Shaping a minibinder against an antibiotic biosynthesis monooxygenase family protein

The surface our binder covers is built from target helices, strands and loops. It offers aromatic and aliphatic side chains to lean on, with several positively charged arginines among them. The target is an antibiotic biosynthesis monooxygenase family protein from an uncultured Cohaesibacter species, and the binder is a helical protein of 64 residues whose first helix makes most of the contacts.

Here is the target: MKRRMKRARSKTPGRPASRHSVKQNGDKTMYVAMNRFLVKKGFEEAFESIWANRESKLTDMDGFLHFDLLKGDETEDGYVLYASHAIWRDEDSFTGWTKSAQFRESHARVKPTVEYKGRPNLELFTAVEGLSIKNWDA

And here is the starting binder: STKTKIVFMLYELLALRPKLKEKVLSVSKEEAFEIIKEYFSDYNEKELKILKEALYEFIDENNQ

Here is the predicted structure of the unmutated complex.
């Protein structure tokens, strides 16, 4: 046992809804940061290389859960859509990252020249409680 | 928070554009802010104040 950091479950077997109300805690709601970039076609390799070193800084951070760099389709005006997709345990963990020495260090590194359209666009999300589905063992 | 979002976006912008970062660090703070404001033209007055403060802190950290 675990465990357990959360509230006790019903002792009645077969109760469908109550097994999800527990410490699993519907009180933990993942926080997602998605930062989007429009990268001029031809600069994909240079842009992707920027991210090769970021993972080691993120794994130092409390509450960091997952990172992907996502590549989308080319726009009609010749840019490739990218998104960084980071999953944090909670908003406080993300905020801690933005105030950390690791964040400053990762953003101070010299980067290759890449041509962009506009600025990065950051969007921040809290997972809607009760609507997350995990199927990692499928 | 709004401040966290703006700080993140400013640092990312400057990290990804070395020539912009160099320009920002080579001019007065007032001129640097006018340059950066053009990337955030949709921000309101409160957001621009936060952006200005974040930019000035960035400049101070990077100019010793």
């Amino acid at each position: 046992m675990k465990r357990r950091m959360k509230r006790a479950r019903s002792k009645t077997p077969g109760r469908p809804a109550s097994r999800h109300s527990v410490k699993q805690n519907g009180d933990k709601t993942m926080y997602v940061a998605m930062n989007r970039f429009l990268v001029k076609k031809g600069f994909e390799e240079a842009f992707e290389s920027i991210w090769a070193n970021r993972e080691s800084k993120l794994t130092d951070m409390d509450g960091f859960l997952h990172f992907d760099l996502l590549k989308g389709d080319e726009t009609e005006d010749g840019y490739v859509l990218y998104a960084s997709h980071a999953i944090w345990r909670d908003e406080d963990s993300f905020t801690g990252w933005t105030k950390s020495a690791q964040f400053r260090e990762s953003h101070a590194r010299v980067k290759p020249t890449v041509e962009y359209k506009g600025r990065p666009n950051l969007e921040l999300f809290t997972a809607v409680e009760g609507l997350s589905i995990k199927n990692w063992d499928a | 928070s709004t401040k966290t979002k703006i700080v993140f976006m400013l640092y990312e912008l400057l990290a990804l554009r070395p020539k912009l970062k160099e320009k920002v660090l080579s001019v007065s703070k007032e001129e640097a802010f006018e340059i950066i404001k053009e990337y955030f033209s949709d921000y309101n007055e409160k957001e621009l104040k936060i952006l200005k403060e974040a930019l000035y802190e960035f400049i101070d950290e990077n100019n010793q």

All the structures and binding changes we will see are computed, not measured in a laboratory. We compare each mutant with the reference, the best design so far, which is replaced only when a mutant beats it. Mutations are always in the binder, and the residues they contact belong to the target.

We begin with glutamate 12 to glutamine and tyrosine 39 to glycine. In the first helix, Glu12 forms a salt bridge with the target's Arg54 and touches His107 and Pro120; in the third, Tyr39 rests against Arg119. The predicted effect is negative. Glutamine only grazes its neighbours, while glycine keeps a backbone hydrogen bond to Arg119 but loses the ring's contact. Either loss could be responsible.

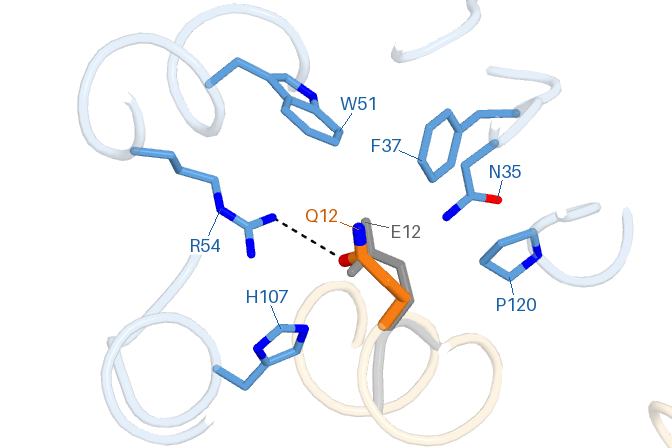
Glutamate 12 to glutamine near Arg54, His107 and Pro120, with the old side chain gray, the new one orange and target residues blue. Each close-up shows one of several predicted models, with close polar atoms joined by dashes; the text counts only contacts that most of the models share.

Now take leucine 16 to methionine. This leucine, at the end of the first helix, nestles against the target's Phe37, Ile50 and Tyr116. Predicted binding is essentially unchanged. Methionine reaches the same partners, suggesting that another flexible hydrophobic side chain serves equally well.

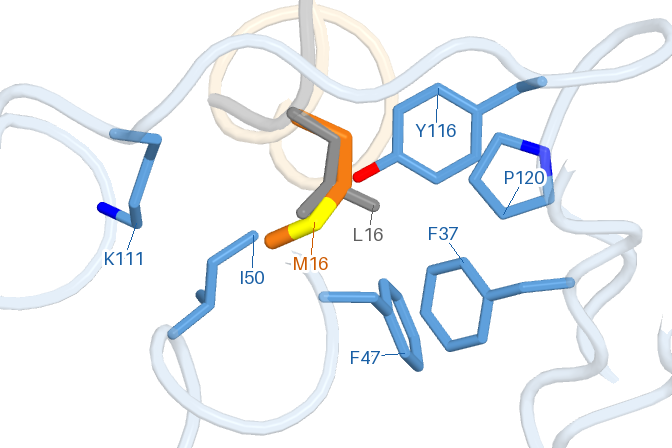
Leucine 16 to methionine among Phe37, Ile50 and Tyr116.

Next comes methionine 9 to glutamate, in the first helix, where methionine lies against the target's Arg119, Asn121 and Leu122. The modelled interface improves, and this mutant becomes the reference. Glutamate forms a salt bridge with Arg119 and a hydrogen bond to the backbone of Leu122, while still touching that leucine. A carboxylate probably makes better use of these polar partners than methionine can.

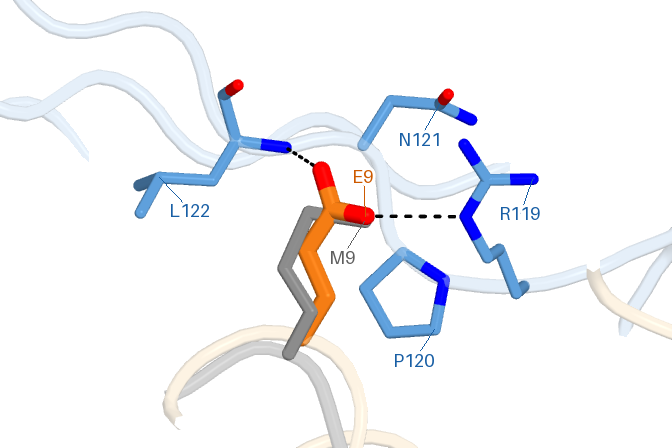
Methionine 9 to glutamate beside Arg119, Asn121 and Leu122.

We then combine lysine 5 to arginine with glutamate 12 to alanine. Lys5 touches the target's Leu122, close to the like charge of Arg119; Glu12 bridges to Arg54 and now hydrogen-bonds to His107. The mutant is predicted to bind about as well as the reference. Arginine retains the Leu122 contact, and alanine touches only Pro120. So the Arg54 bridge appears dispensable here, although the change at position 5 may compensate.

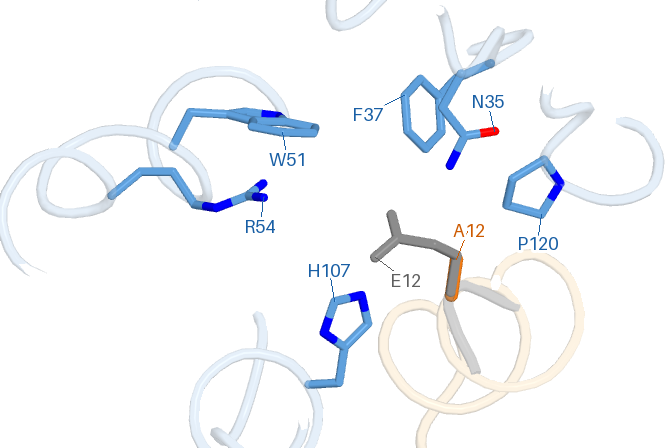
Glutamate 12 to alanine near Arg54, His107 and Pro120.

Consider glutamate 9 to methionine with glutamate 57 to lysine. Glu9 bonds to the target's Arg119 and the Leu122 backbone, whereas Glu57, in the fourth helix, has no steady partner. This pair is expected to reduce affinity. Methionine gives up both polar interactions, and the new lysine sits near the positive Arg104. Both changes plausibly contribute.

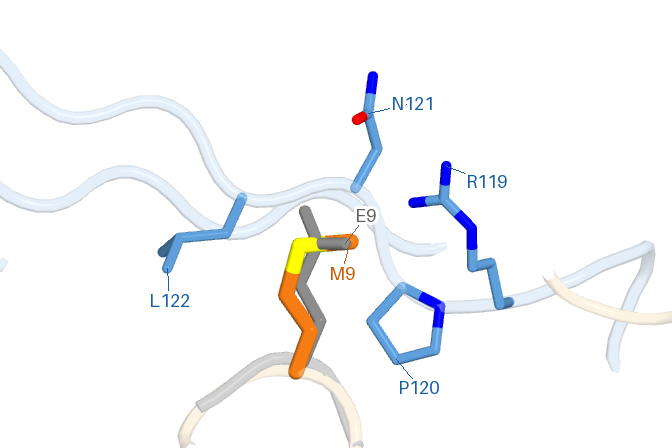
Glutamate 9 to methionine near Arg119 and Leu122.

Another mutant pairs phenylalanine 8 to glutamine with leucine 16 to tryptophan. In the first helix, Phe8 meets the target's Phe94, Thr98, Phe103 and Leu122, and Leu16 occupies its hydrophobic patch. The modelled interface deteriorates sharply. Glutamine loses Thr98 and puts a polar group among nonpolar neighbours, while tryptophan reaches additionally to Phe47, Trp51 and Lys111. More contacts need not mean a better fit: the large ring may crowd the site, or losing the phenylalanine may dominate.

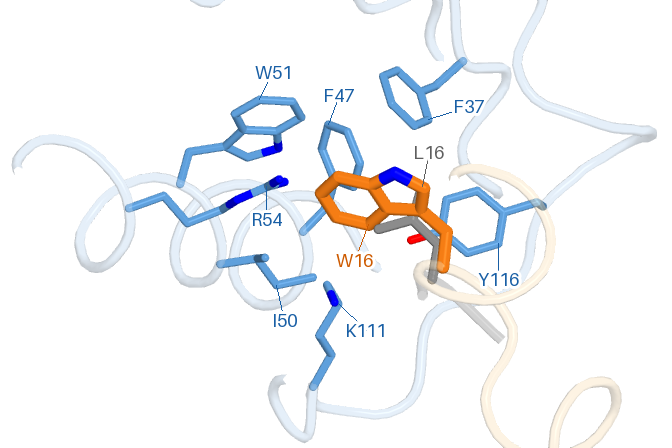
Leucine 16 to tryptophan among Phe37, Phe47, Ile50, Trp51 and Tyr116.

What about glutamate 9 to lysine with glutamate 12 to asparagine? These glutamates pair with the target's Arg119 and Arg54, respectively. The mutant is predicted to bind far worse. Its placement is too uncertain for us to read new contacts, but removing both acids and adding a positive charge probably suits this arginine-rich surface poorly.

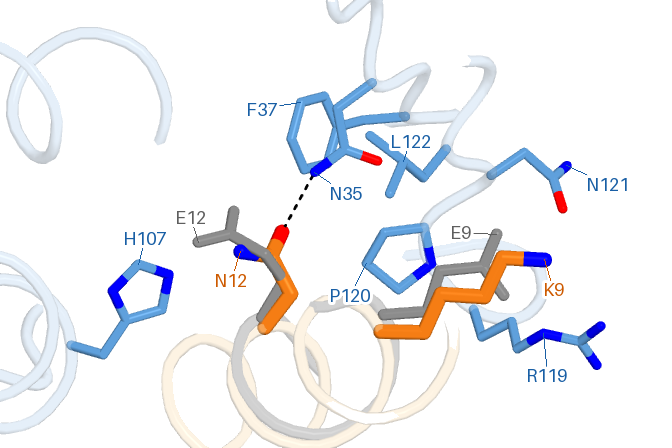
Glutamate 9 to lysine and glutamate 12 to asparagine, with His107, Arg119, Pro120 and Leu122.

We turn to leucine 16 to isoleucine, again at the contact with the target's Phe37, Ile50 and Tyr116. The predicted effect is neutral. Isoleucine trades Ile50 for Pro120 and keeps the aromatic partners, so the patch seems to accept different hydrophobic shapes of similar size.

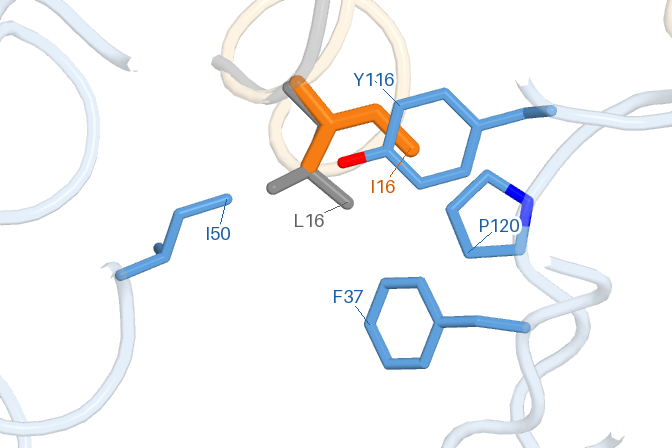
Leucine 16 to isoleucine with Phe37, Ile50, Tyr116 and Pro120.

Now we have threonine 4 to isoleucine and tyrosine 11 to tryptophan, both in the first helix. Thr4 touches the target's Phe94 and Thr98, and Tyr11 leans on Phe103. Together the mutations are expected to enhance affinity, and both enter the reference. Isoleucine adds Thr95, while tryptophan extends to Arg104 and His107. Broader nonpolar coverage of the target's helices is a likely reason, though we cannot divide the credit.

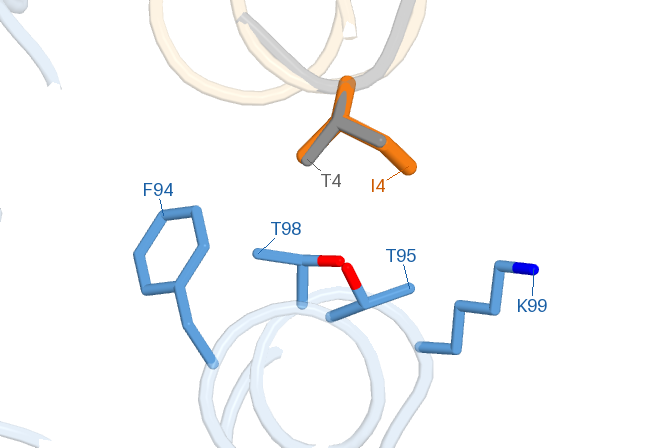
Threonine 4 to isoleucine beside Phe94, Thr95 and Thr98.

Two loop positions follow, arginine 17 to asparagine and phenylalanine 40 to glutamate. Arg17 lies along the target's Tyr116 and hydrogen-bonds to the backbone of Gly118; Phe40 touches Arg119. The predicted effect is strongly negative. Asparagine scarcely reaches Tyr116 and loses the hydrogen bond. Glutamate gains a salt bridge to Arg119, but the binder's Tyr39 loses its backbone bond there, and Glu12 its bridge to Arg54. The new charge pair apparently cannot offset these losses.

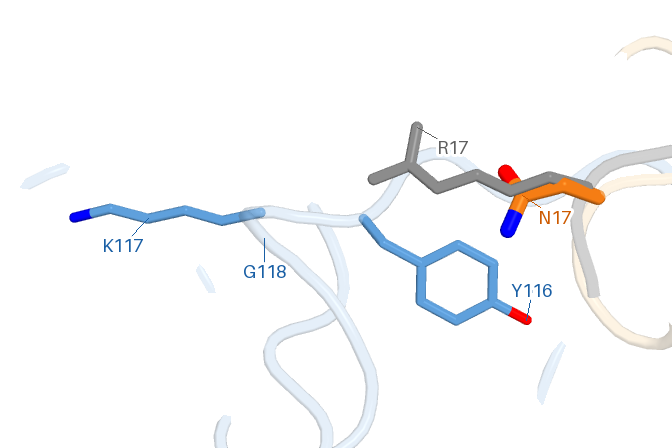
Arginine 17 to asparagine near Tyr116 and Gly118.

Next is serine 1 to glutamate with glutamate 9 to methionine. The terminal serine only brushes the target's Tyr31 and Glu91, while Glu9 bonds to Arg119 and the Leu122 backbone. The modelled interface deteriorates. The new glutamate makes little contact, and methionine again forfeits the polar interactions. That agrees with the earlier gain from glutamate 9 alone, though an acid near Glu91 could also hurt.

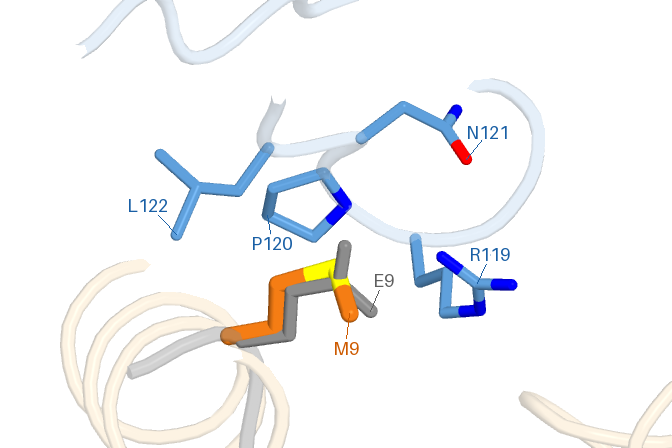
Glutamate 9 to methionine alongside Arg119, Asn121 and Leu122.

Take arginine 17 to methionine with glutamate 53 to lysine. Arg17 engages the target's Tyr116 and Gly118, and Glu53, in the fourth helix, has no lasting contact. This mutant is predicted to bind worse. Methionine still touches Tyr116 but cannot donate the hydrogen bond to Gly118. Since Lys53 also finds no steady partner, that missing bond is the likelier cause.

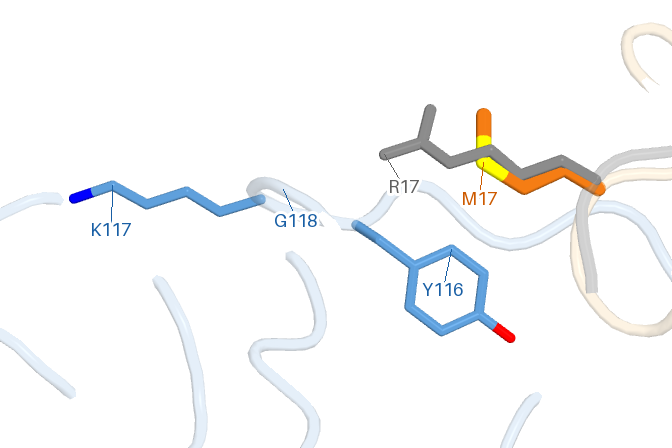
Arginine 17 to methionine next to Tyr116 and Gly118.

We move to phenylalanine 8 to tyrosine and lysine 21 to tyrosine. Phe8 sits against the target's Phe94, Thr98, Phe103 and Leu122; Lys21, in the second helix, hydrogen-bonds to the backbone of Ala108. The predicted effect is positive, and we carry both mutations forward. Tyr8 keeps the old contacts and adds His107, while Tyr21 lies against Arg109. The binder's Pro18 and Glu22 also engage Arg109, the latter through a salt bridge, and its Ala15 gains a backbone hydrogen bond with Val110. A closer fit to this target loop may explain the gain, but neither mutation is tested alone.

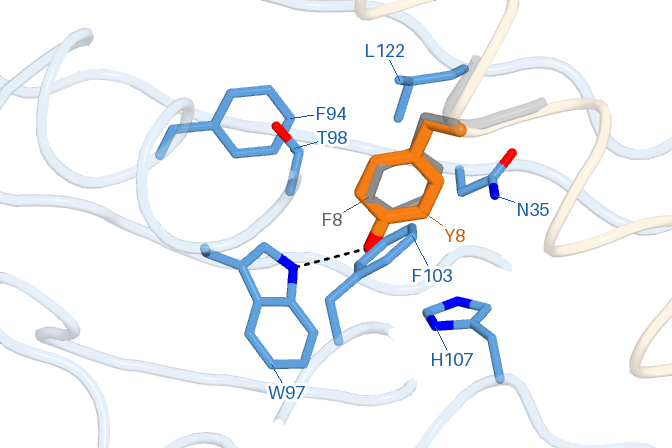
Phenylalanine 8 to tyrosine among Phe94, Thr98, Phe103, His107 and Leu122.

Now consider arginine 17 to leucine with aspartate 42 to glutamine. Arg17 holds the target's Tyr116 and Gly118, and Asp42, in a loop, forms a salt bridge with Arg119. The pair is expected to reduce affinity. Leucine keeps only Tyr116, and glutamine has no steady contact. Each mutation removes a polar link, so either could matter.

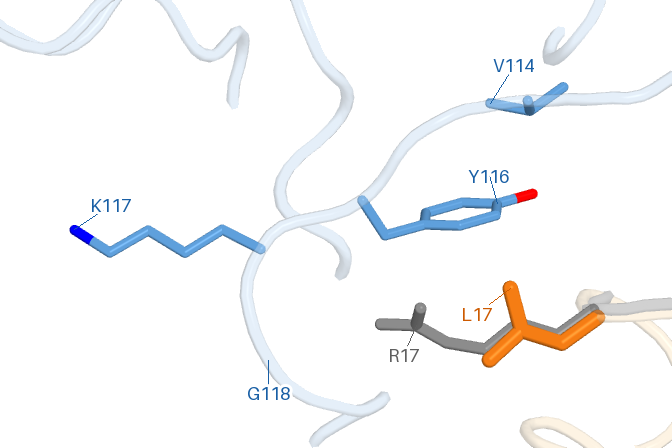
Arginine 17 to leucine near Tyr116 and Gly118.

Then come alanine 15 to glutamate and leucine 16 to lysine. Ala15, in the first helix, touches the target's His107 and shares a backbone hydrogen bond with Val110; Leu16 fills the neighbouring hydrophobic patch. The modelled interface deteriorates greatly. Glutamate bridges to Arg54 and Lys111 but loses the Val110 bond. Lysine lands among Phe37, Trp51 and Tyr116, near the positive Arg54, and placing a charge there is probably costly.

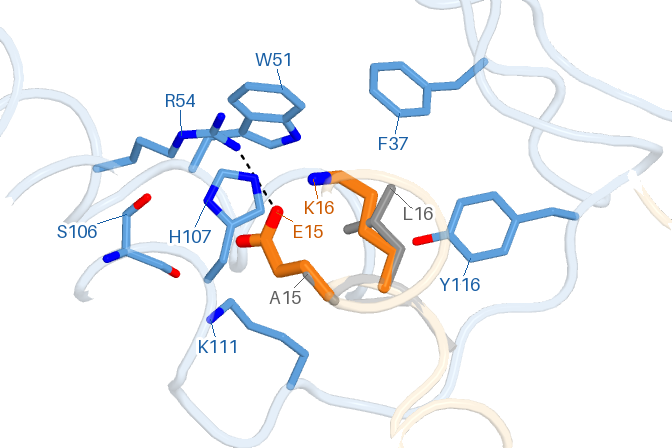
Alanine 15 to glutamate and leucine 16 to lysine, with Phe37, Trp51, Arg54, Lys111 and Tyr116.

Another combination is alanine 15 to histidine with tyrosine 43 to glutamate. Ala15 contacts the target's His107 and Val110, while Tyr43, in a loop, just skims Arg119. The mutant is predicted to bind worse. Glutamate gains a salt bridge to Arg119 and histidine keeps His107, but the Val110 bond and the second helix's contacts with Arg109 disappear. A larger residue at position 15 may hold that target loop away.

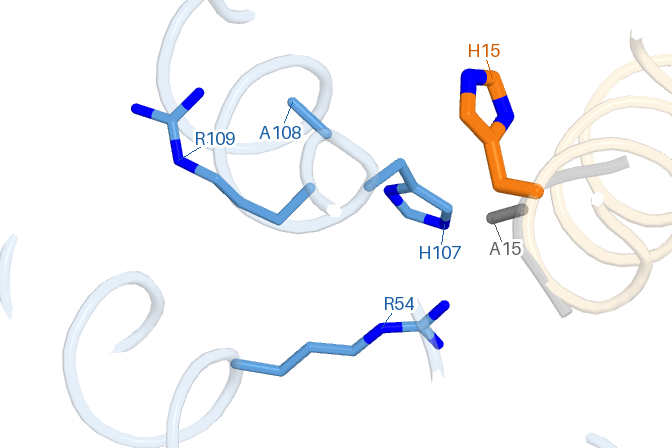
Alanine 15 to histidine near His107, Ala108 and Arg109.

Look now at lysine 5 to glycine with glutamate 12 to arginine. Lys5 rests on the target's Leu122, and Glu12 bonds to Arg54 and His107 while touching Phe37 and Pro120. Affinity is expected to fall steeply. Glycine hardly touches the target and may loosen the helix, while arginine brings a like charge close to Arg54. Since alanine at position 12 was tolerated in another pairing, repulsion or bulk seems likelier to matter than the lost bridge alone.

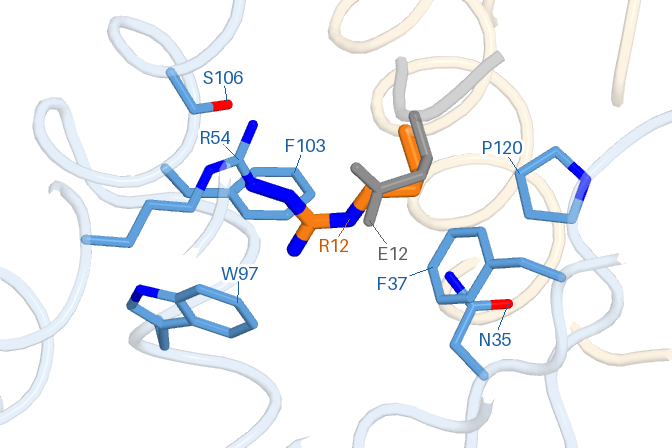
Glutamate 12 to arginine near Phe37, Arg54 and Pro120.

We also examine phenylalanine 40 to threonine, where the ring leans on the target's Arg119. Predicted binding stays about level. Threonine makes only glancing contact, suggesting that the ring contributes little.

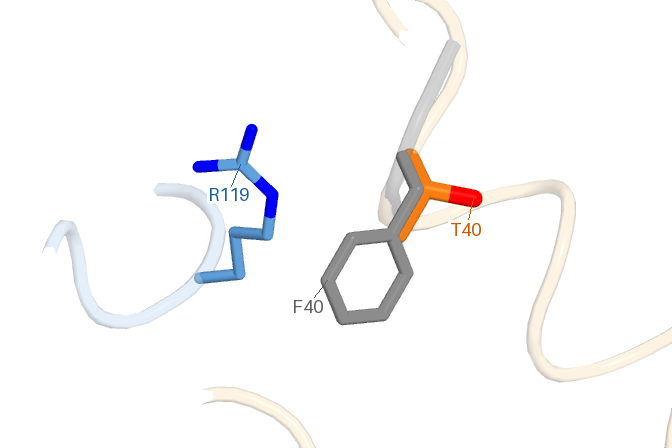
Phenylalanine 40 to threonine beside Arg119.

The best design overall therefore carries threonine 4 to isoleucine, phenylalanine 8 to tyrosine, methionine 9 to glutamate, tyrosine 11 to tryptophan and lysine 21 to tyrosine. It is predicted to bind far better than the starting binder, and its interface is modelled with confidence.

Its sequence is: STKIKIVYELWELLALRPKLYEKVLSVSKEEAFEIIKEYFSDYNEKELKILKEALYEFIDENNQ

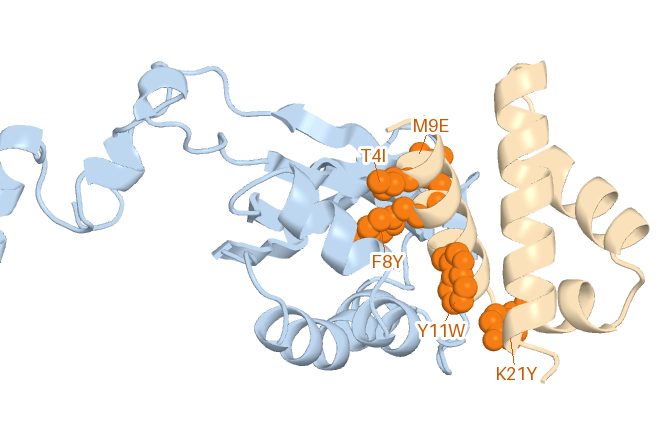
The whole final complex, with the target pale blue, the binder pale orange and side chains that differ from the start as orange spheres.

So what does this target want? The predictions favor a first helix with isoleucine at position 4 and aromatic rings at 8 and 11, covering the target's Phe94, Thr98 and Phe103. They favor a medium-sized hydrophobic residue at 16, facing Phe37, Ile50 and Tyr116. The clearest single preference is glutamate at 9, which engages both Arg119 and the Leu122 backbone. With evidence only from paired mutations, they also favor a small residue at 15, arginine at 17 to reach the Gly118 backbone, and tyrosine at 21 against Arg109. Glutamate suits position 12 but may be replaceable, and position 40 need not be aromatic.

The predictions argue against positive charge at binder positions 9, 12 and 16, near the target's arginines, and caution against extra bulk at 15 and 16 or a small polar residue at 8. An added salt bridge is no guarantee of better predicted binding when nonpolar contacts or backbone hydrogen bonds are lost alongside it.